Editing a minibinder against a chlamydial rRNA methyltransferase

The target is 16S rRNA (Cytosine(1402)-N(4))-methyltransferase from Chlamydiia.

Target sequence: MKHIPVMLSESLEIFKGQNLKTFFDGTLGAAGFAKALLEDHPEIETYVGCDRDEKALALARENLKGFEGKVTFVHANFSDLKEELKMRGIEKIDGFFLTWEYHRCS

Starting binder: GARLNIDNMMELLPLFEEFEARIEREPGPEVSVSFAFVIKGDDDDDEVSPETMARNRRRFRRRLERAAERAERARREARRRQ

Predicted complex (target, then binder):
């Protein structure tokens, strides 16, 4: 049985027409969504992506080459991000994205 | 539209944690669920009012519930094949 995705295009469509200067991605993963959003929204000045998994962040850094000037990578759970963002002077966001993957096959 | 400050965004994240707990309780095949949200502030100030936050929390919860229902249906379909 394959993954049962919520379509990536549906998530991207929610942001069409929005002016996204500062964006928060609480579950960055390998940054498939982040890359697509950054490509669709050149106005993004700051993309904050966090993930608890350092291996995911390593893949994300590779996947987001070309966008390094816009992306802040945070090794944290999204629930801990408040302190990290305030420390970086990020007080407001224009949108956020959260995804969840469940993968315990029975 | 108006921007959401980080403190107000953090007030919505516990609802996502409830969603994660709900979905993790069910055994089944791998599932990928994505949720995207644009949050609008009040027109008259840079901060989101308590009333707007309450409305945002209800809308966010409703969207999470719909996503959970989709995931649960997909898991039932997968289990039927086992």
């Amino acid at each position: 049985m394959k993954h049962i995705p919520v379509m990536l295009s549906e998530s991207l469509e929610i942001f069409k027409g929005q002016n996204l200067k500062t964006f928060f991605d609480g579950t960055l993963g390998a940054a498939g969504f982040a890359k697509a959003l950054l490509e669709d929204h050149p106005e993004i000045e700051t993309y904050v992506g966090c993930d608890r998994d350092e291996k995911a962040l390593a893949l994300a850094r590779e996947n987001l080459k070309g966008f390094e000037g816009k992306v802040t990578f945070v090794h944290a759970n999204f629930s801990d991000l408040k302190e990290e963002l305030k420390m970086r002077g990020i007080e407001k966001i224009d949108g956020f994205f959260l995804t969840w993957e469940y993968h315990r096959c029975s | 539209g108006a921007r959401l400050n980080i403190d107000n965004m953090m007030e919505l994240l516990p609802l996502f944690e409830e969603f994660e707990a709900r979905i993790e309780r069910e055994p089944g095949p791998e599932v990928s669920v994505s949720f995207a949200f644009v949050i609008k502030g009040d027109d008259d100030d840079d901060e989101v009012s308590p009333e707007t936050m309450a409305r945002n929390r209800r809308r966010f919860r409703r969207r999470l519930e719909r996503a959970a229902e989709r995931a649960e249906r997909a898991r039932r379909e997968a289990r039927r094949r086992q």

All structures and changes in binding described here are computed, and none is confirmed by measurement.

The first design edits V to Y at position 38, and predicted affinity is about unchanged. The valine rests against the target's F15 and Q18, the tyrosine against I14 and F15. The larger ring seems only to trade one contact for another, so the starting binder remains the running best.

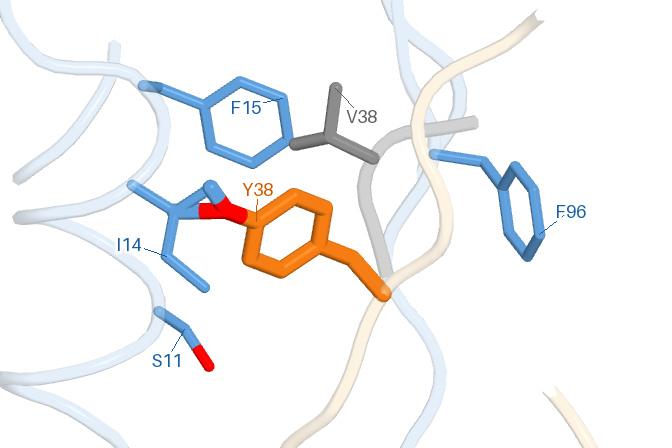
V to Y at position 38 near target I14 and F15, with the old binder overlaid on the new pose, the old side chain gray, the new one orange and target residues blue. Each close-up shows one of several predicted models, with close polar atoms joined by dashes; the text counts only contacts that most of the models share.

The next design combines S to V at position 34 with F to Y at position 60. The predicted effect is neutral, and neither edit is kept. Strand residue 34 gives up a hydrogen bond to target T99 and adds nonpolar contact with M7. In the second helix, residue 60 leaves target F96. The pose shifts, and gains and losses may cancel.

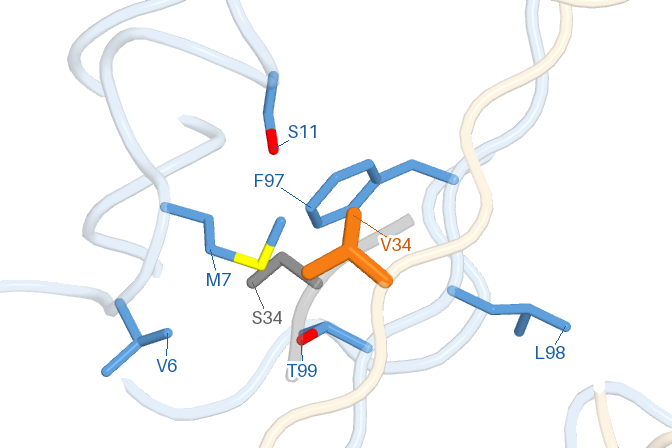
S to V at position 34, with target M7, F97 and T99.

K to Y at position 40 makes no appreciable difference to predicted binding and is dropped. This loop lysine only grazes target Q18, and the tyrosine finds no lasting partner.

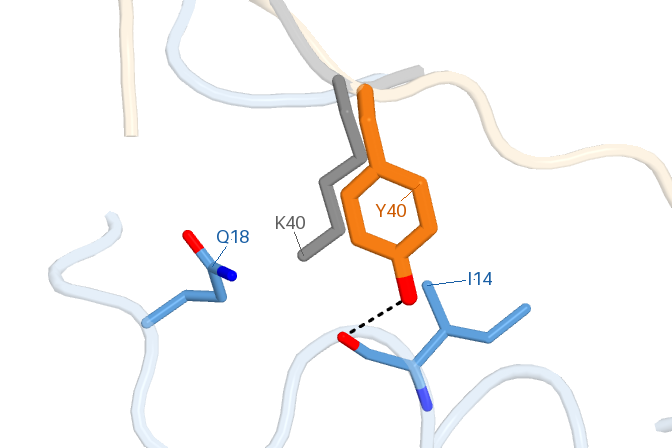
K to Y at position 40, old binder overlaid, with target I14 and Q18.

With D to N at position 7 and R to P at position 70, predicted affinity again holds level, and the running best stands. In the first helix, a salt bridge to target K82 becomes a hydrogen bond, which the neutral amide can still accept. Residue 70 has little contact to lose.

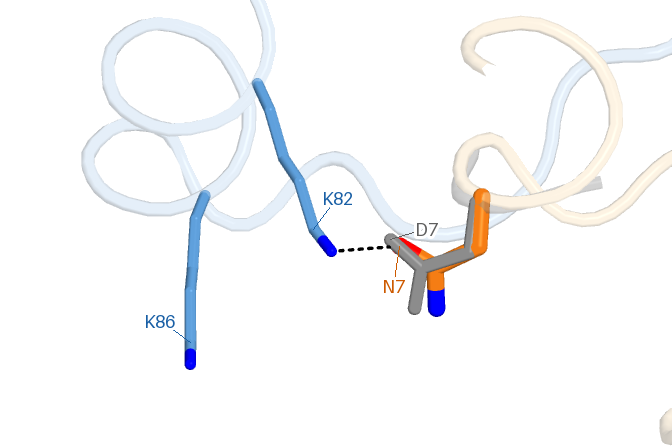
D to N at position 7, with target K82 and K86.

D to T at position 7, paired with F to I at position 37, is predicted to bind about as tightly and is set aside. The threonine hardly reaches target K82. Residue 37 loses its ring contact with target F96, and its backbone hydrogen bond moves from F96 to L98. Neither the salt bridge nor the ring appears essential here.

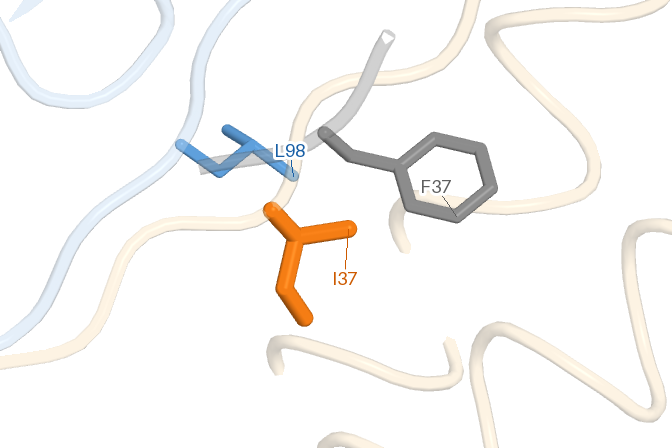
F to I at position 37, old binder overlaid, with target L98.

For S to E at position 34, the predicted effect is negligible, so serine stays. The longer glutamate hydrogen bonds to the backbone of target L8 instead of to T99, while still lying against F97. One polar contact apparently substitutes for another.

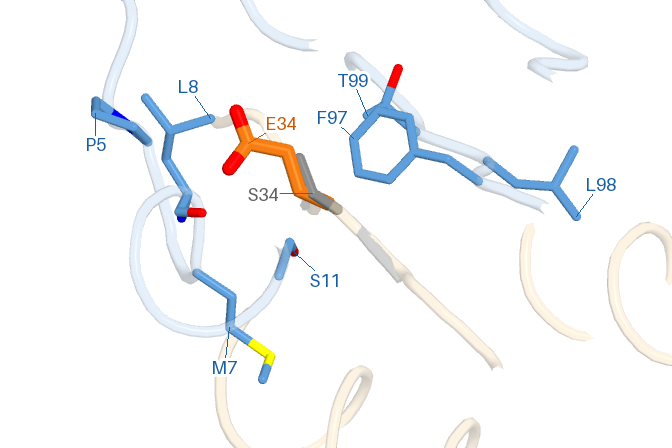
S to E at position 34, with target L8, F97 and T99.

I to T at position 6 leaves predicted affinity where it is and is not adopted. The isoleucine sits among target K82, L85, E91 and I93. The threonine touches L85, I90 and E91 and adds a hydrogen bond to the E91 backbone, perhaps making up for its smaller nonpolar surface.

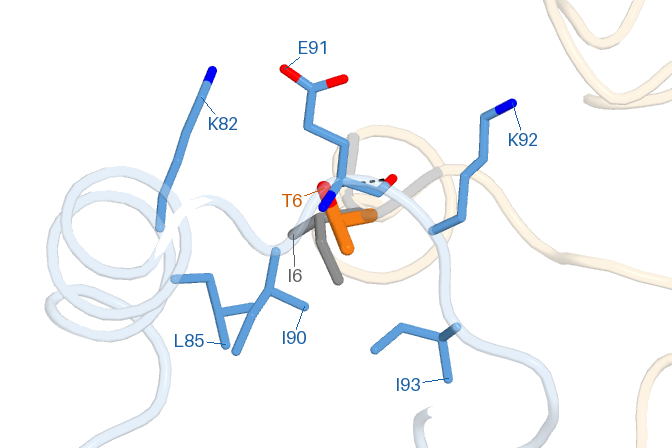
I to T at position 6, with target L85, I90 and E91.

E to D at position 30 is predicted neither to boost nor to diminish binding, and is also dropped. The shorter loop residue keeps target H103, loses H3 and hydrogen bonds to the R104 backbone, seemingly an even exchange.

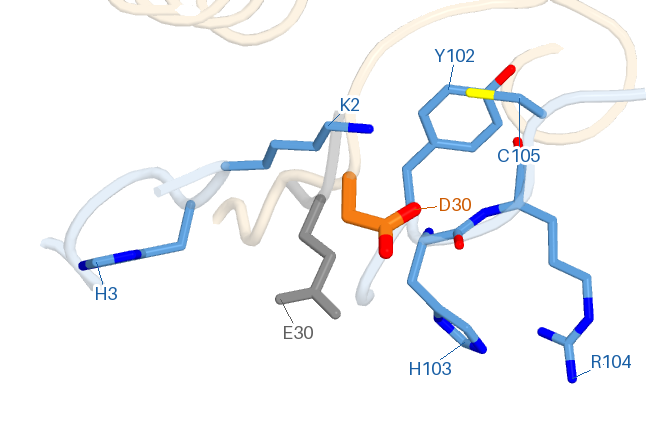
E to D at position 30, with target H3, H103 and R104.

S to R at position 32, together with V to P at position 38, is predicted to boost binding, and this design becomes the running best. The arginine retains the serine's backbone hydrogen bonds to target I4 and V6, and its long, positive side chain reaches H3 and forms a salt bridge with E101. The proline lies against target I14 and F15. The charge pair is a plausible contributor, but the two edits cannot be separated.

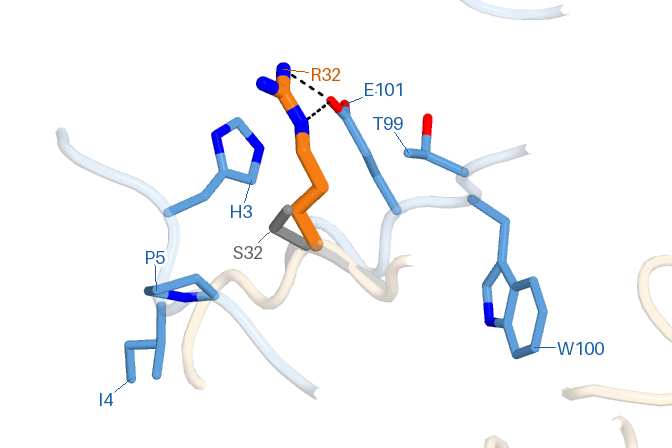
S to R at position 32, with target H3, I4 and E101.

The next design makes G to R at position 1, F to Y at position 16 and V to E at position 31. Predicted affinity is higher, and all three carry forward. Like the phenylalanine, binder Y16 contacts target L98 and W100, but it also meets T27, F78 and T99, and hydrogen bonds to the T99 backbone. Binder E20 gains a salt bridge to target R52. Binder R1 only brushes the target, and residue 31 loses most of its hold on target V6 and Y102. The tyrosine, offering a hydroxyl as well as a ring, is the likeliest source of the gain, though it is not tested alone.

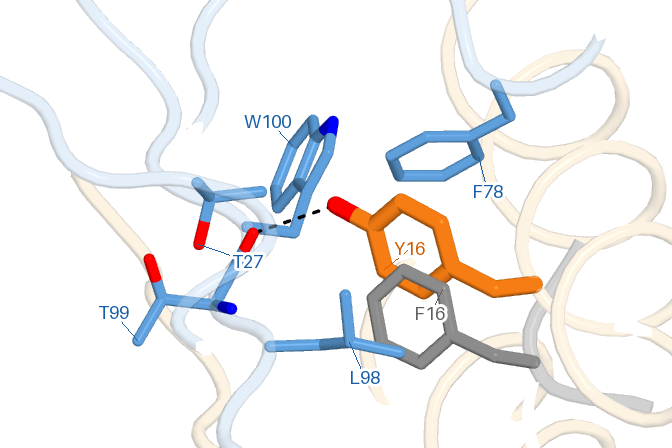
F to Y at position 16, with target T27, F78, L98, T99 and W100.

A design with N to T at position 5 and L to I at position 12 is predicted to bind more tightly and takes over as the running best. The threonine settles against target K92, which the asparagine only skims, while residue 12 stays on target F96. The pose shifts, bringing binder P27 onto target W100 and E101 and breaking backbone hydrogen bonds to Y102. The benefit may come from this rearrangement as much as from either side chain.

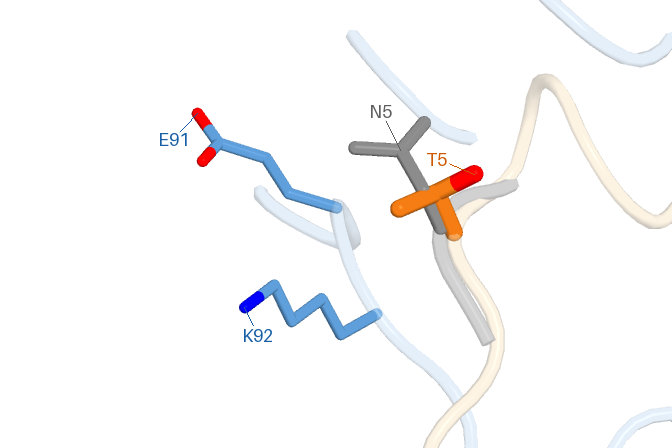
N to T at position 5, with target E91 and K92.

Combining D to V at position 7, P to V at position 38 and F to L at position 60 is predicted to diminish binding sharply, and the edits are discarded. Valine at 7 cannot form the salt bridge with target K82. Valine at 38 makes fuller contact with target I14, F15 and Q18 than the proline, and residue 60 loses a faint touch on L98. Since earlier designs give up that salt bridge without penalty, the contacts do not explain so large a drop.

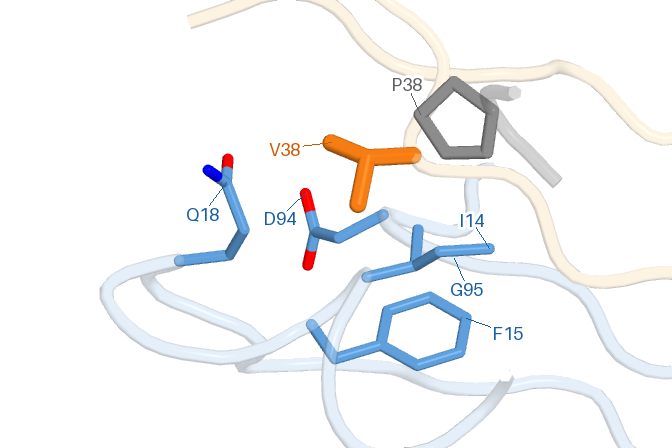
P to V at position 38, with target I14, F15 and Q18.

With M to L at position 9, P to D at position 27 and R to H at position 32, predicted affinity is lower, and the running best is unchanged. The leucine keeps the methionine's partners, target F24, I93 and F96. Residue 27 leaves target W100 and E101 for R104, and residue 32 loses M7 and swaps its E101 salt bridge for a hydrogen bond. Any of the three could contribute.

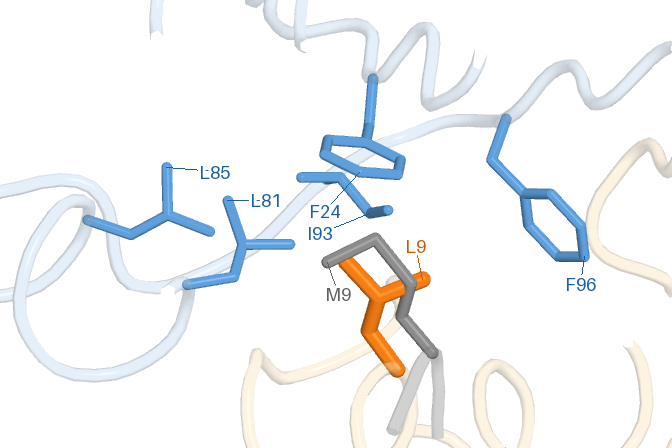
M to L at position 9, with target F24, I93 and F96.

E to D at position 17 and F to Y at position 19 together have a negative predicted effect and are not kept. Residue 17 still touches target F78, but residue 19 comes off target W100, as does binder P27. Binder E30 also approaches target E101, a like charge. Poorer cover of the tryptophan and charge repulsion are both possible causes.

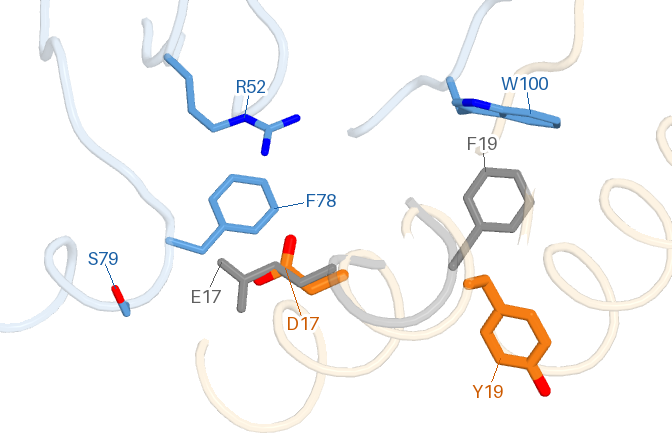
E to D at position 17 and F to Y at position 19, with target F78 and W100.

The design with I to T at position 6 and P to A at position 27 is predicted to bind more weakly and is dropped. The threonine loses target K82. The alanine gives up target W100 and E101 and only grazes Y102, and in the shifted pose binder Y16 also leaves W100. The edit at 6 is neutral by itself in the starting binder, so suspicion falls on losing the proline, although the background now differs.

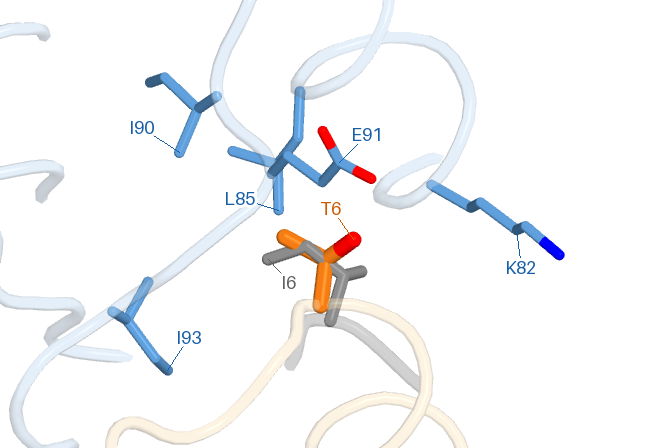
I to T at position 6, with target L85, I90 and E91.

I to V at position 39 is predicted to boost binding, giving a new running best. The isoleucine has no stable contact at this stage, whereas the smaller valine rests against target D94. Binder F37 gains target L98, and binder R25 and E26 engage target W100 and Y102. Trimming this loop residue may let the neighboring strand seat better. The gain comes despite the loss of binder R32's salt bridge to target E101.

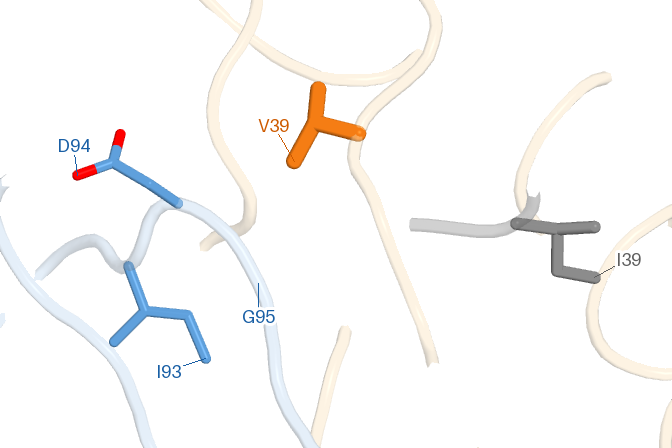
I to V at position 39, old binder overlaid, with target I93, D94 and G95.

With M to L at position 9 and S to V at position 34, predicted affinity is much lower, and both edits are rejected. The leucine again contacts target F24, I93 and F96. The valine cannot make the serine's hydrogen bond to target T99, and binder V33 loses its own bond to that residue. Yet valine at 34 is tolerated in an earlier design, while both designs with leucine at 9 fare worse. A branched side chain may fit there less well than flexible methionine, but neither edit is isolated.

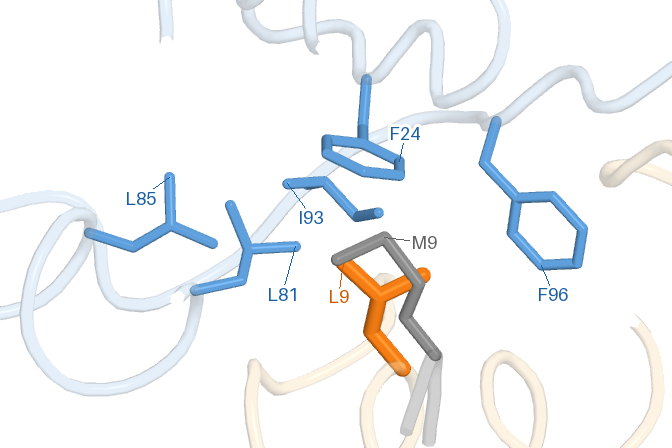
M to L at position 9, with target F24, I93 and F96.

The best design overall carries R1, T5, I12, Y16, E31, R32, P38 and V39. It is predicted to bind far more tightly than the starting binder, with a confidently modelled interface.

Final binder: RARLTIDNMMEILPLYEEFEARIEREPGPEERVSFAFPVKGDDDDDEVSPETMARNRRRFRRRLERAAERAERARREARRRQ

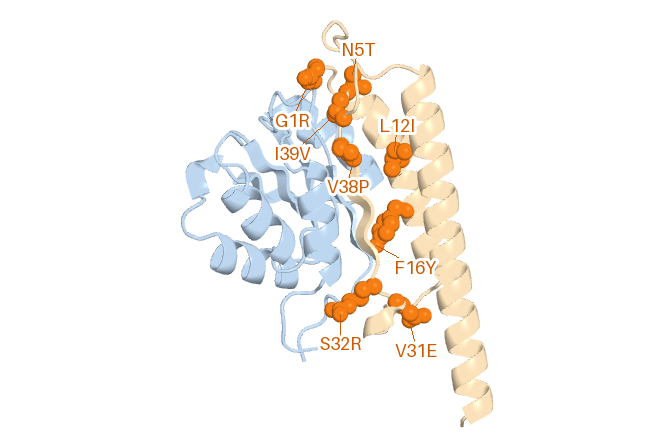
The final complex, with the target pale blue, the binder pale orange and side chains that differ from the start as orange spheres.

The predictions favor a binder that pairs a strand, residues 33 to 37, with the target's backbone from F96 to W100 and lays a helix over the adjoining nonpolar surface. Binder M9, I12 and L13 supply hydrophobic side chains around target F96, and I6 covers L85 and I90. Target W100 is best surrounded by rings and nonpolar groups, here binder Y16, F19, I23, P27 and V33, with the tyrosine also hydrogen bonding to the T99 backbone. Valine is preferred to isoleucine at position 39, and the favored designs have threonine at 5, arginine at 32 and proline at 38.

Around this core, binder R3, D7, E20 and E47 pair with the opposite charges of target D94, K82, R52 and K92, though the bridge to K82 is not always needed. Tyrosine at 38 or 40 brings no predicted gain. On the evidence of combined edits, the predictions advise against replacing binder M9 or P27, drawing residue 19 away from target W100, or bringing an acidic side chain close to target E101.